A phenylalanine on one of the target's helices marked this site, which stretched from there to the edge of a β-strand. The target was a DUF2116 family Zn-ribbon domain-containing protein from Crocinitomicaceae, possibly just one domain of it, and the binder was an 86-residue miniprotein. All structures and outcomes here were predicted, and none was measured.

The target sequence: MKAVICENCKEEFKGRSNKKFCSSSCKNQFHNQRNKEKNALFTALNRQLQRNYSVLNQTFDIYRSSPVKLEILEKQGFSTDYHTHNFNAPDGSRYVMIYDLGYKHAFDNQVQIVQMEVELN

The starting binder: GYKELMKKLKDIVDEAAKELGIDPKDVSVVVYVKDKDGKLVPYDGEKASFVPHVLDVKNVTMKSALKLYLKVNKKIEEAILDYLNQ

Folding the sequences together gives this model.
């Protein structure tokens, strides 16, 4: 038995050198807190995706696929750092997708918003 | 490790692509992070703030690209979460 530091409560206890926690309670608390921190990461990312989708949807309702200055979207909370996937069309167009909505970059720092057509399949 | 994460992500995407009839060569997976200047760059195993832009698809329809994303996104998130919990 030697002195080790509990990874959760940071208090010294006597245990095997490979023991990380002084008790089952500290082990559970450590893992619960770590899971909360990692889940908070994906929660924040998903919130930004939802905001981006809402901004695209509102802007598309007004402008359809007409070019719109990216700044207008960004002022409503849109962030180009977050999307679900990239789609490269056969004609060379590159779309940044957020579920069934997306955009491509256009001249003069504008974007053209597109909606995936939902047709009979 | 990093190489193990990237292999797992590739396996997830390749399997889903094959099930959907998509050539795995037309799909790639990249995890992005922000560098010190705030620019998005591909993750290379160094510590960084994660911004998970993970899927890039070509030579398919927009519908097929969305189907692929929906089929894999939860598995990719779980793999990244497992990696971050190590």
């Amino acid at each position: 038995m030697k002195a080790v530091i509990c990874e959760n409560c940071k208090e010294e206890f006597k245990g095997r050198s490979n023991k990380k926690f002084c008790s089952s309670s500290c082990k559970n608390q450590f893992h619960n807190q770590r899971n909360k921190e990692k889940n908070a990461l994906f929660t924040a990312l998903n919130r930004q995706l939802q905001r981006n989708y809402s901004v695209l949807n509102q802007t598309f309702d007004i402008y359809r696929s007409s070019p719109v200055k990216l700044e207008i979207l960004e002022k409503q909370g849109f962030s180009t750092d977050y999307h679900t996937h990239n789609f490269n069309a056969p004609d060379g167009s590159r779309y940044v997708m957020i579920y069934d909505l997306g955009y491509k970059h256009a001249f003069d720092n504008q974007v053209q918003i597109v909606q995936m057509e939902v047709e009979l399949n | 490790g990093y190489k193990e994460l990237m292999k797992k992500l590739k396996d997830i995407v390749d399997e889903a692509a094959k099930e959907l009839g998509i050539d795995p060569k037309d799909v790639s997976v990249v995890v992005y992070v922000k560098d010190k200047d705030g620019k998005l760059v591909p993750y290379d195993g160094e510590k960084a703030s994660f911004v998970p832009h993970v899927l890039d698809v070509k030579n398919v329809t927009m519908k097929s690209a969305l189907k692929l994303y929906l089929k894999v996104n939860k598995k990719i998130e779980e793999a990244i979460l497992d990696y971050l919990n190590q």

That phenylalanine was the target's F42, and the binder's second helix lay against it. The binder's third strand paired with the target's N86 and N88, while binder M62, L66 and Y69 packed on the neighbouring surface. Each mutant was built on the best design so far, the current lead, and compared with it.

We begin with E77S, in the binder's second helix, where the glutamate had packed against target F42. The result was a large predicted loss, and the model could no longer place the binder reliably. Serine was perhaps too short to cover the ring.

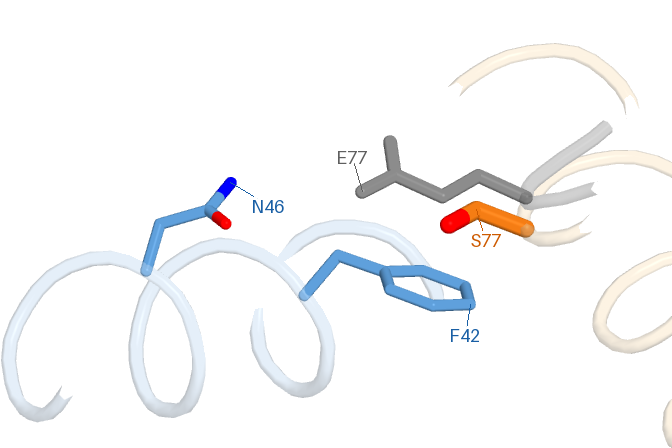
E77S overlaid on the earlier pose near target F42 and N46, with the old side chain gray, the new one orange and target residues blue. In every panel, a dashed line is a polar contact in that particular model; the text goes by what most predictions agree on, which may be fewer bonds.

One helical turn along, L81V shortened a leucine resting on the target's K38 and F42. Predicted binding was about the same, so the starting design stayed. Valine kept only F42, but binder F50 picked up target L41, possibly compensating.

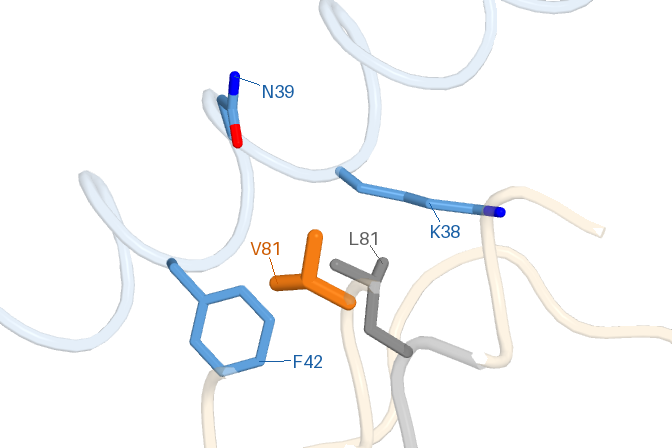
L81V beside target K38, N39 and F42.

L55R/T61L combined two swaps. In the third strand, L55 had packed on target H85 and made a backbone hydrogen bond with N86; in a loop, T61 had grazed target F87. The modelled interface deteriorated sharply, leaving no dependable pose. Neither swap could be blamed individually.

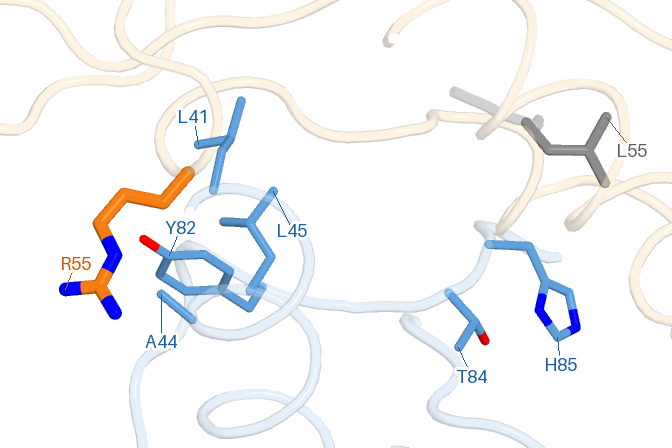
L55R on the earlier pose, near target Y82, T84 and H85.

P52V replaced a third-strand proline with no consistent target contact. The score hardly moved, and the swap was not kept. Valine merely brushed the target's D81 and Y82.

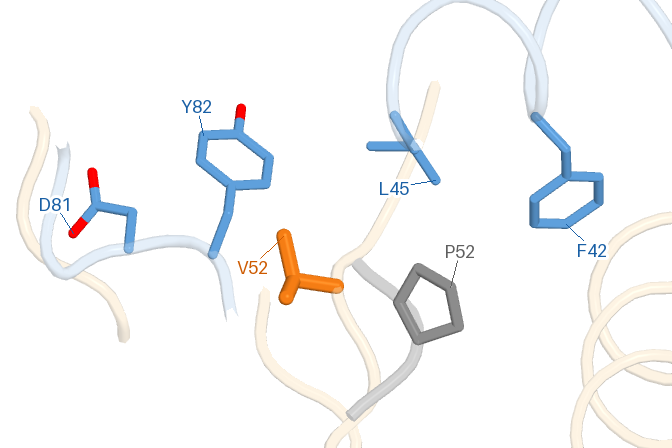
P52V near target L45, D81 and Y82.

L55V altered, by itself, the leucine on target H85 and N86. This was a draw by the score, and leucine stayed. The H85 packing and binder D56's salt bridge to target R94 disappeared, but the N86 backbone bond survived and binder N59 gained one to N88. Here the backbone seemed to matter more than the side chain.

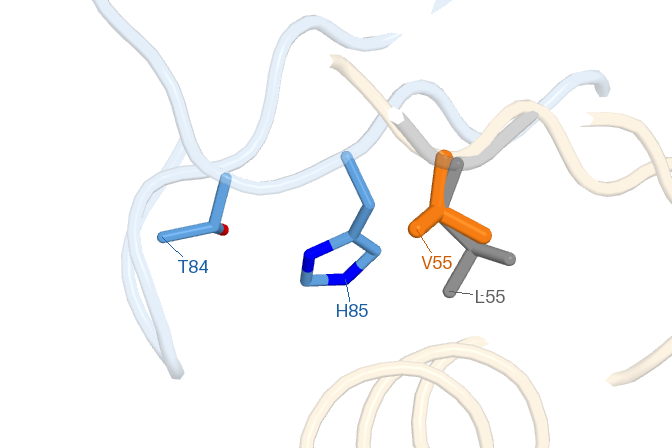
L55V next to target T84 and H85.

A65I enlarged a second-helix alanine in faint contact with the target's H85 and F87. Predicted binding was weaker. Isoleucine packed on H85 and new contacts appeared elsewhere, so the contacts did not explain the loss; crowding was one possibility.

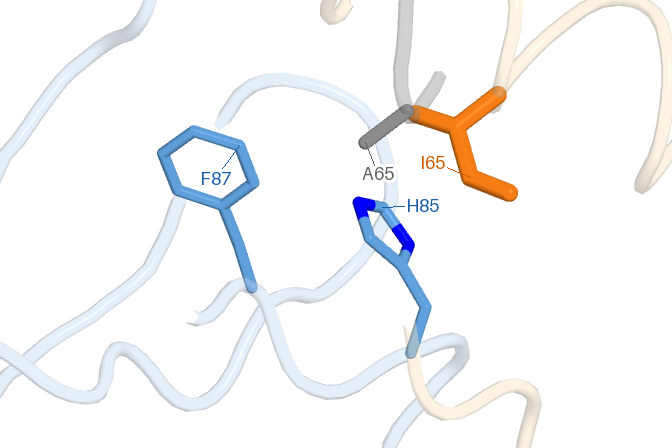
A65I facing target H85 and F87.

N59G removed the side chain of a loop asparagine that had only skimmed target N88. It brought a predicted gain and became the current lead. Glycine formed a backbone hydrogen bond with N88, probably because its flexibility let the loop extend the strand pairing.

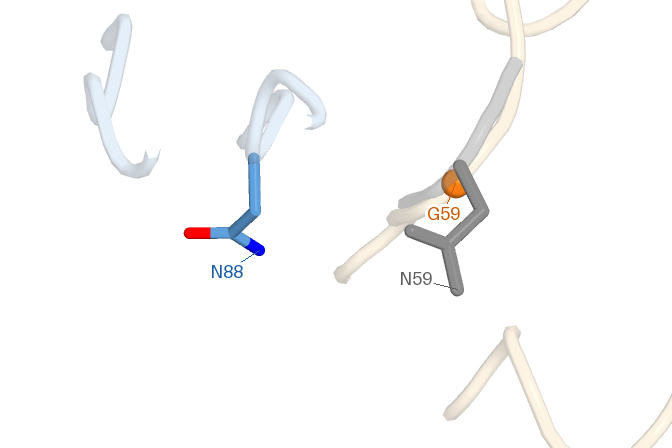
N59G alongside target N88.

L66S changed a second-helix leucine nestled among the target's H85, Y99, D100 and M116. This mutant was expected to be a much weaker binder. Serine hydrogen-bonded to H85, evidently a poor exchange for broad nonpolar packing.

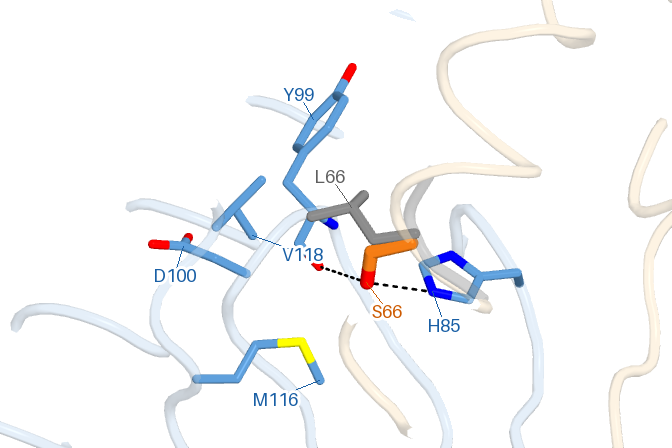
L66S among target H85, Y99, D100 and M116.

In the third strand, H53F replaced a histidine lightly touching target H83 and T84. The modelled interface improved, and the swap was carried forward. Phenylalanine itself only grazed H83, but binder L40 now packed on target Y82 and binder D56 hydrogen-bonded to N86, suggesting an indirect benefit.

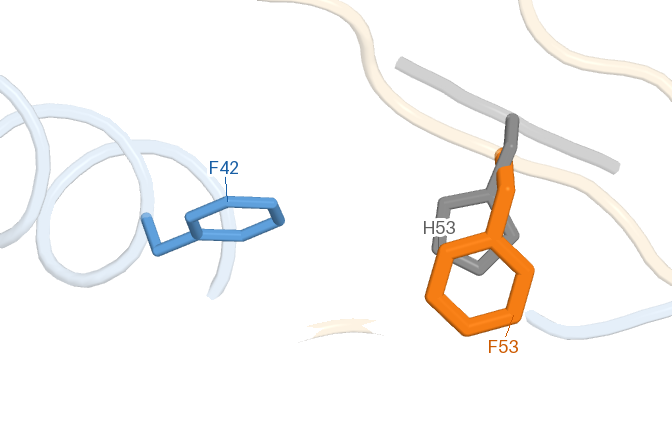
H53F near target F42.

A65Y put an aromatic ring in place of the alanine, which by now packed on target F87. It was far inferior by the score, with no trustworthy pose. Taken with the isoleucine, this suggested room for only a small side chain.

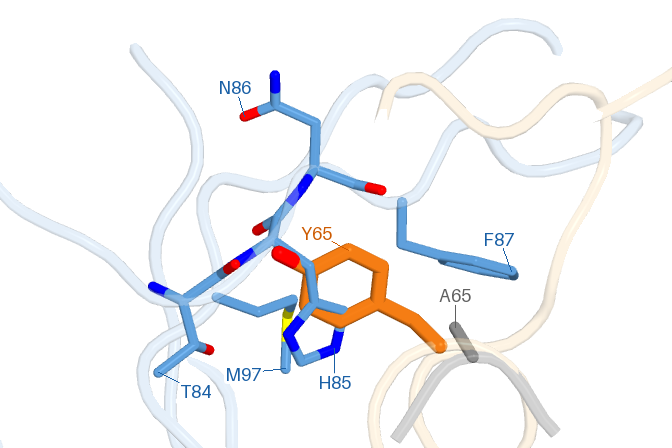
A65Y overlaid on the earlier pose, by target H85, F87 and M97.

E4D shortened a first-helix glutamate that had no regular contact with the target. Predicted binding was essentially unchanged, and the current lead stood. Aspartate likewise stayed clear of the interface.

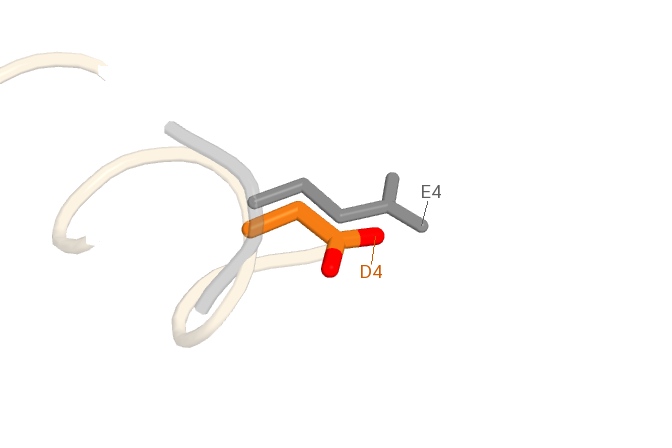
E4D, with no target residue near enough to draw.

E77Y returned to the glutamate on target F42. The modelled interface deteriorated badly. Yet tyrosine packed on the target's L41, F42 and L45 and hydrogen-bonded to the L41 backbone. Elsewhere salt bridges formed, while binder L40, D56 and Y69 lost contacts with target Y82, N86 and Y99. The ring may have shifted the whole binder; with serine also losing, glutamate's size and shape seemed to suit this spot.

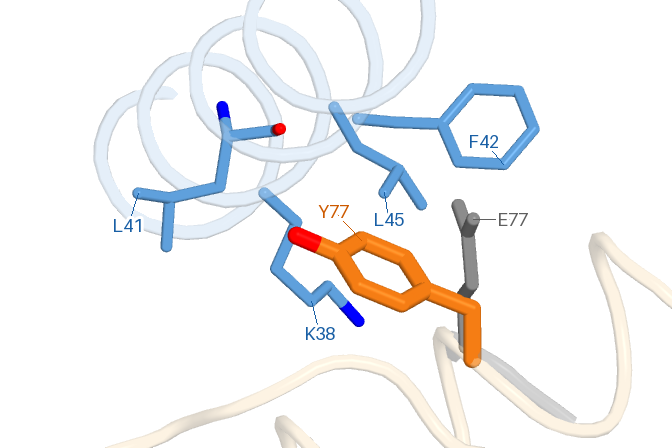
E77Y against target L41, F42 and L45, with the old binder overlaid on the new pose.

V57Y altered a third-strand valine whose backbone bonded to the target's N86 and N88. The mutant was inferior by the score. Those bonds persisted and tyrosine added packing on H85, but binder L40 left target Y82. Again, extra bulk may have disturbed the fit elsewhere.

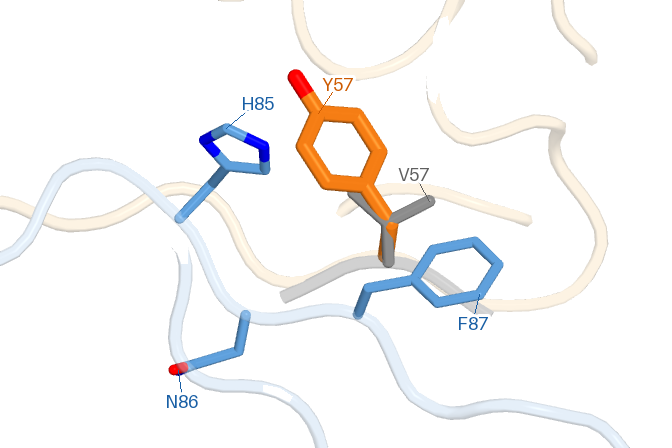
V57Y by target H85, N86 and F87.

F50K exchanged a loop phenylalanine that sat on the target's L41, F42 and L45. Predicted binding was far weaker. Lysine scarcely reached L41, and a charged, flexible chain was presumably a poor cover for this greasy patch.

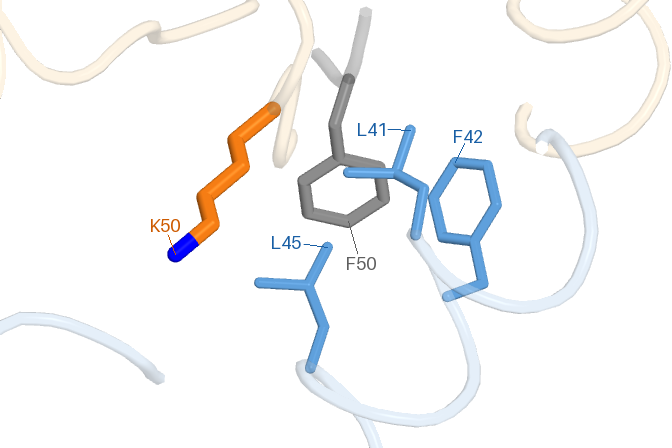
F50K at target L41, F42 and L45.

Late in the second helix, L84I changed a leucine that packed on target K38 and hydrogen-bonded to it through the backbone. A predicted loss followed. Isoleucine gave up K38 and just brushed L41, while binder N85 lost its hydrogen bond to target N35. Branching near the backbone may have fitted this helix less well.

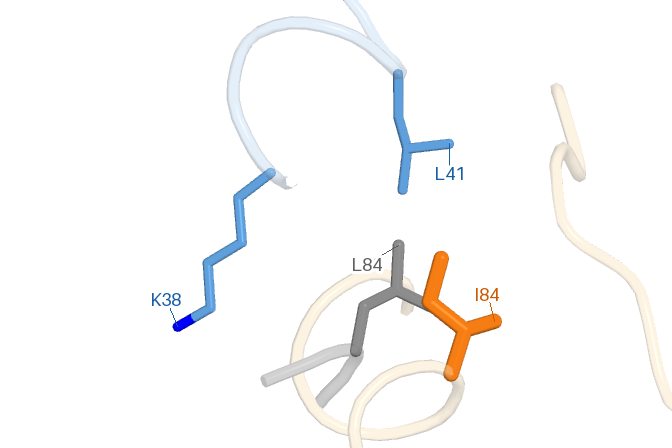
L84I beside target K38 and L41.

L81W enlarged the leucine then touching the target's K38, N39 and F42. We would expect a weaker binder from this mutant. Tryptophan packed on target R34, K38 and L41 but abandoned F42, and binder L84 lost its packing on K38. The ring was probably too large for the leucine's place.

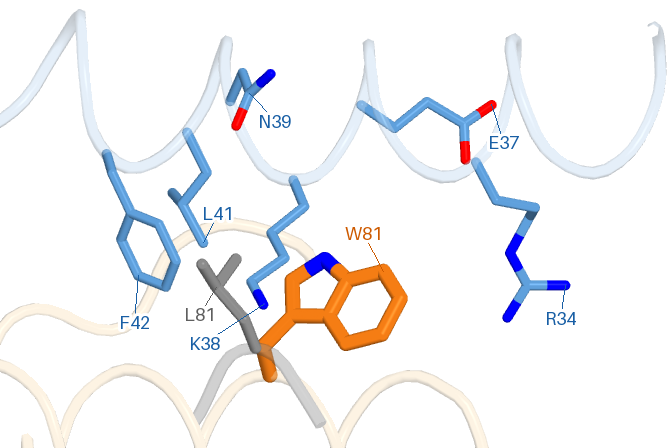
L81W among target R34, K38, L41 and F42.

P52M/E78I paired two swaps. The proline by now packed on target L45 and Y82, whereas the second-helix glutamate had no lasting contact. The mutant was superior by the score and became the current lead. Methionine kept both partners, and isoleucine stayed off the target. Binder V51 gained target L41, L55 a backbone bond to T84, and M62 packing on V114, though some contacts with the target's helix were lost. The strand may have settled better, but the credit could not be divided between the swaps.

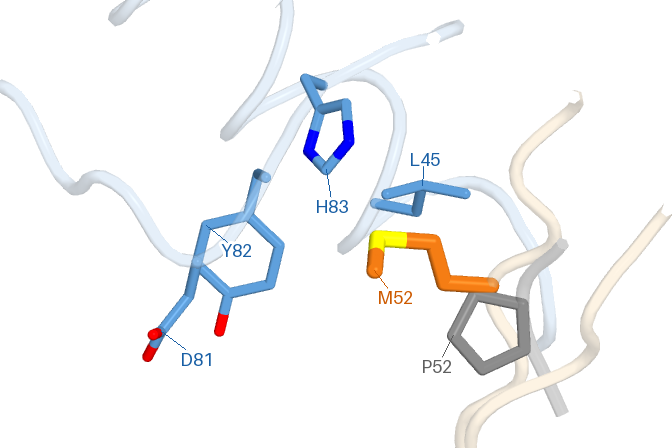
P52M near target L45, D81, Y82 and H83.

L81V was then tried in this new background, where the leucine touched target K38 and F42. There was no appreciable predicted change, and leucine remained. This time valine held K38 alone, so a smaller aliphatic residue again seemed tolerable.

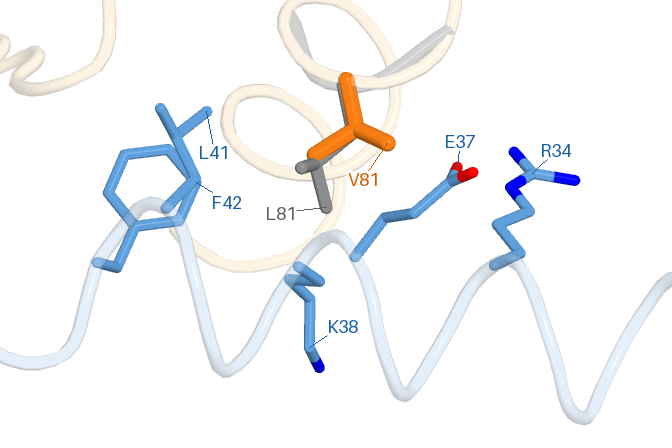
L81V near target K38, L41 and F42, with the old binder overlaid on the new pose.

The best design overall carried P52M/H53F/N59G/E78I. It was far superior to the start by the score, with a confidently modelled interface.

Its sequence: GYKELMKKLKDIVDEAAKELGIDPKDVSVVVYVKDKDGKLVPYDGEKASFVMFVLDVKGVTMKSALKLYLKVNKKIEIAILDYLNQ

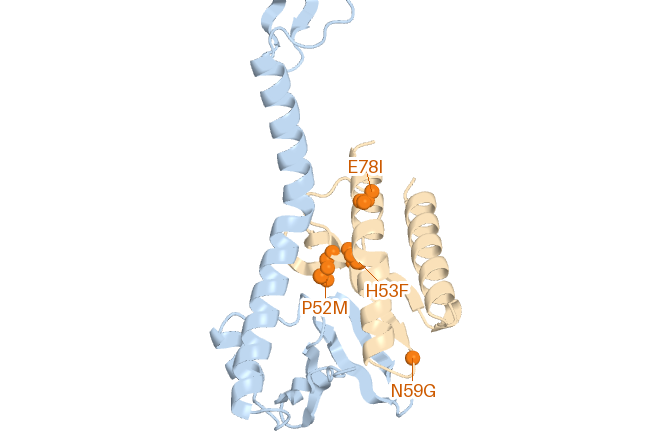
The final complex, with the target pale blue, the binder pale orange and the changed side chains as orange spheres.

So what did this target want? The predictions favored backbone pairing from binder positions 55, 57 and 59 to the target's T84, N86 and N88, with glycine at 59. Beside that strand, they favored leucine at binder 66 and a small alanine at 65, flanked by the untested M62 and Y69, together covering target H85, F87, Y99 and M116.

Around the target's K38, L41, F42 and L45, they favored the binder's aromatic F50, glutamate at 77, leucine or valine at 81, and leucine at 84. Phenylalanine at 53 helped, as did methionine at 52 together with isoleucine at 78. They disfavored polar replacements at 50 and 66, serine at 77, isoleucine at 84, and added bulk at 57, 65, 77 or 81, even when the larger side chain made more contacts.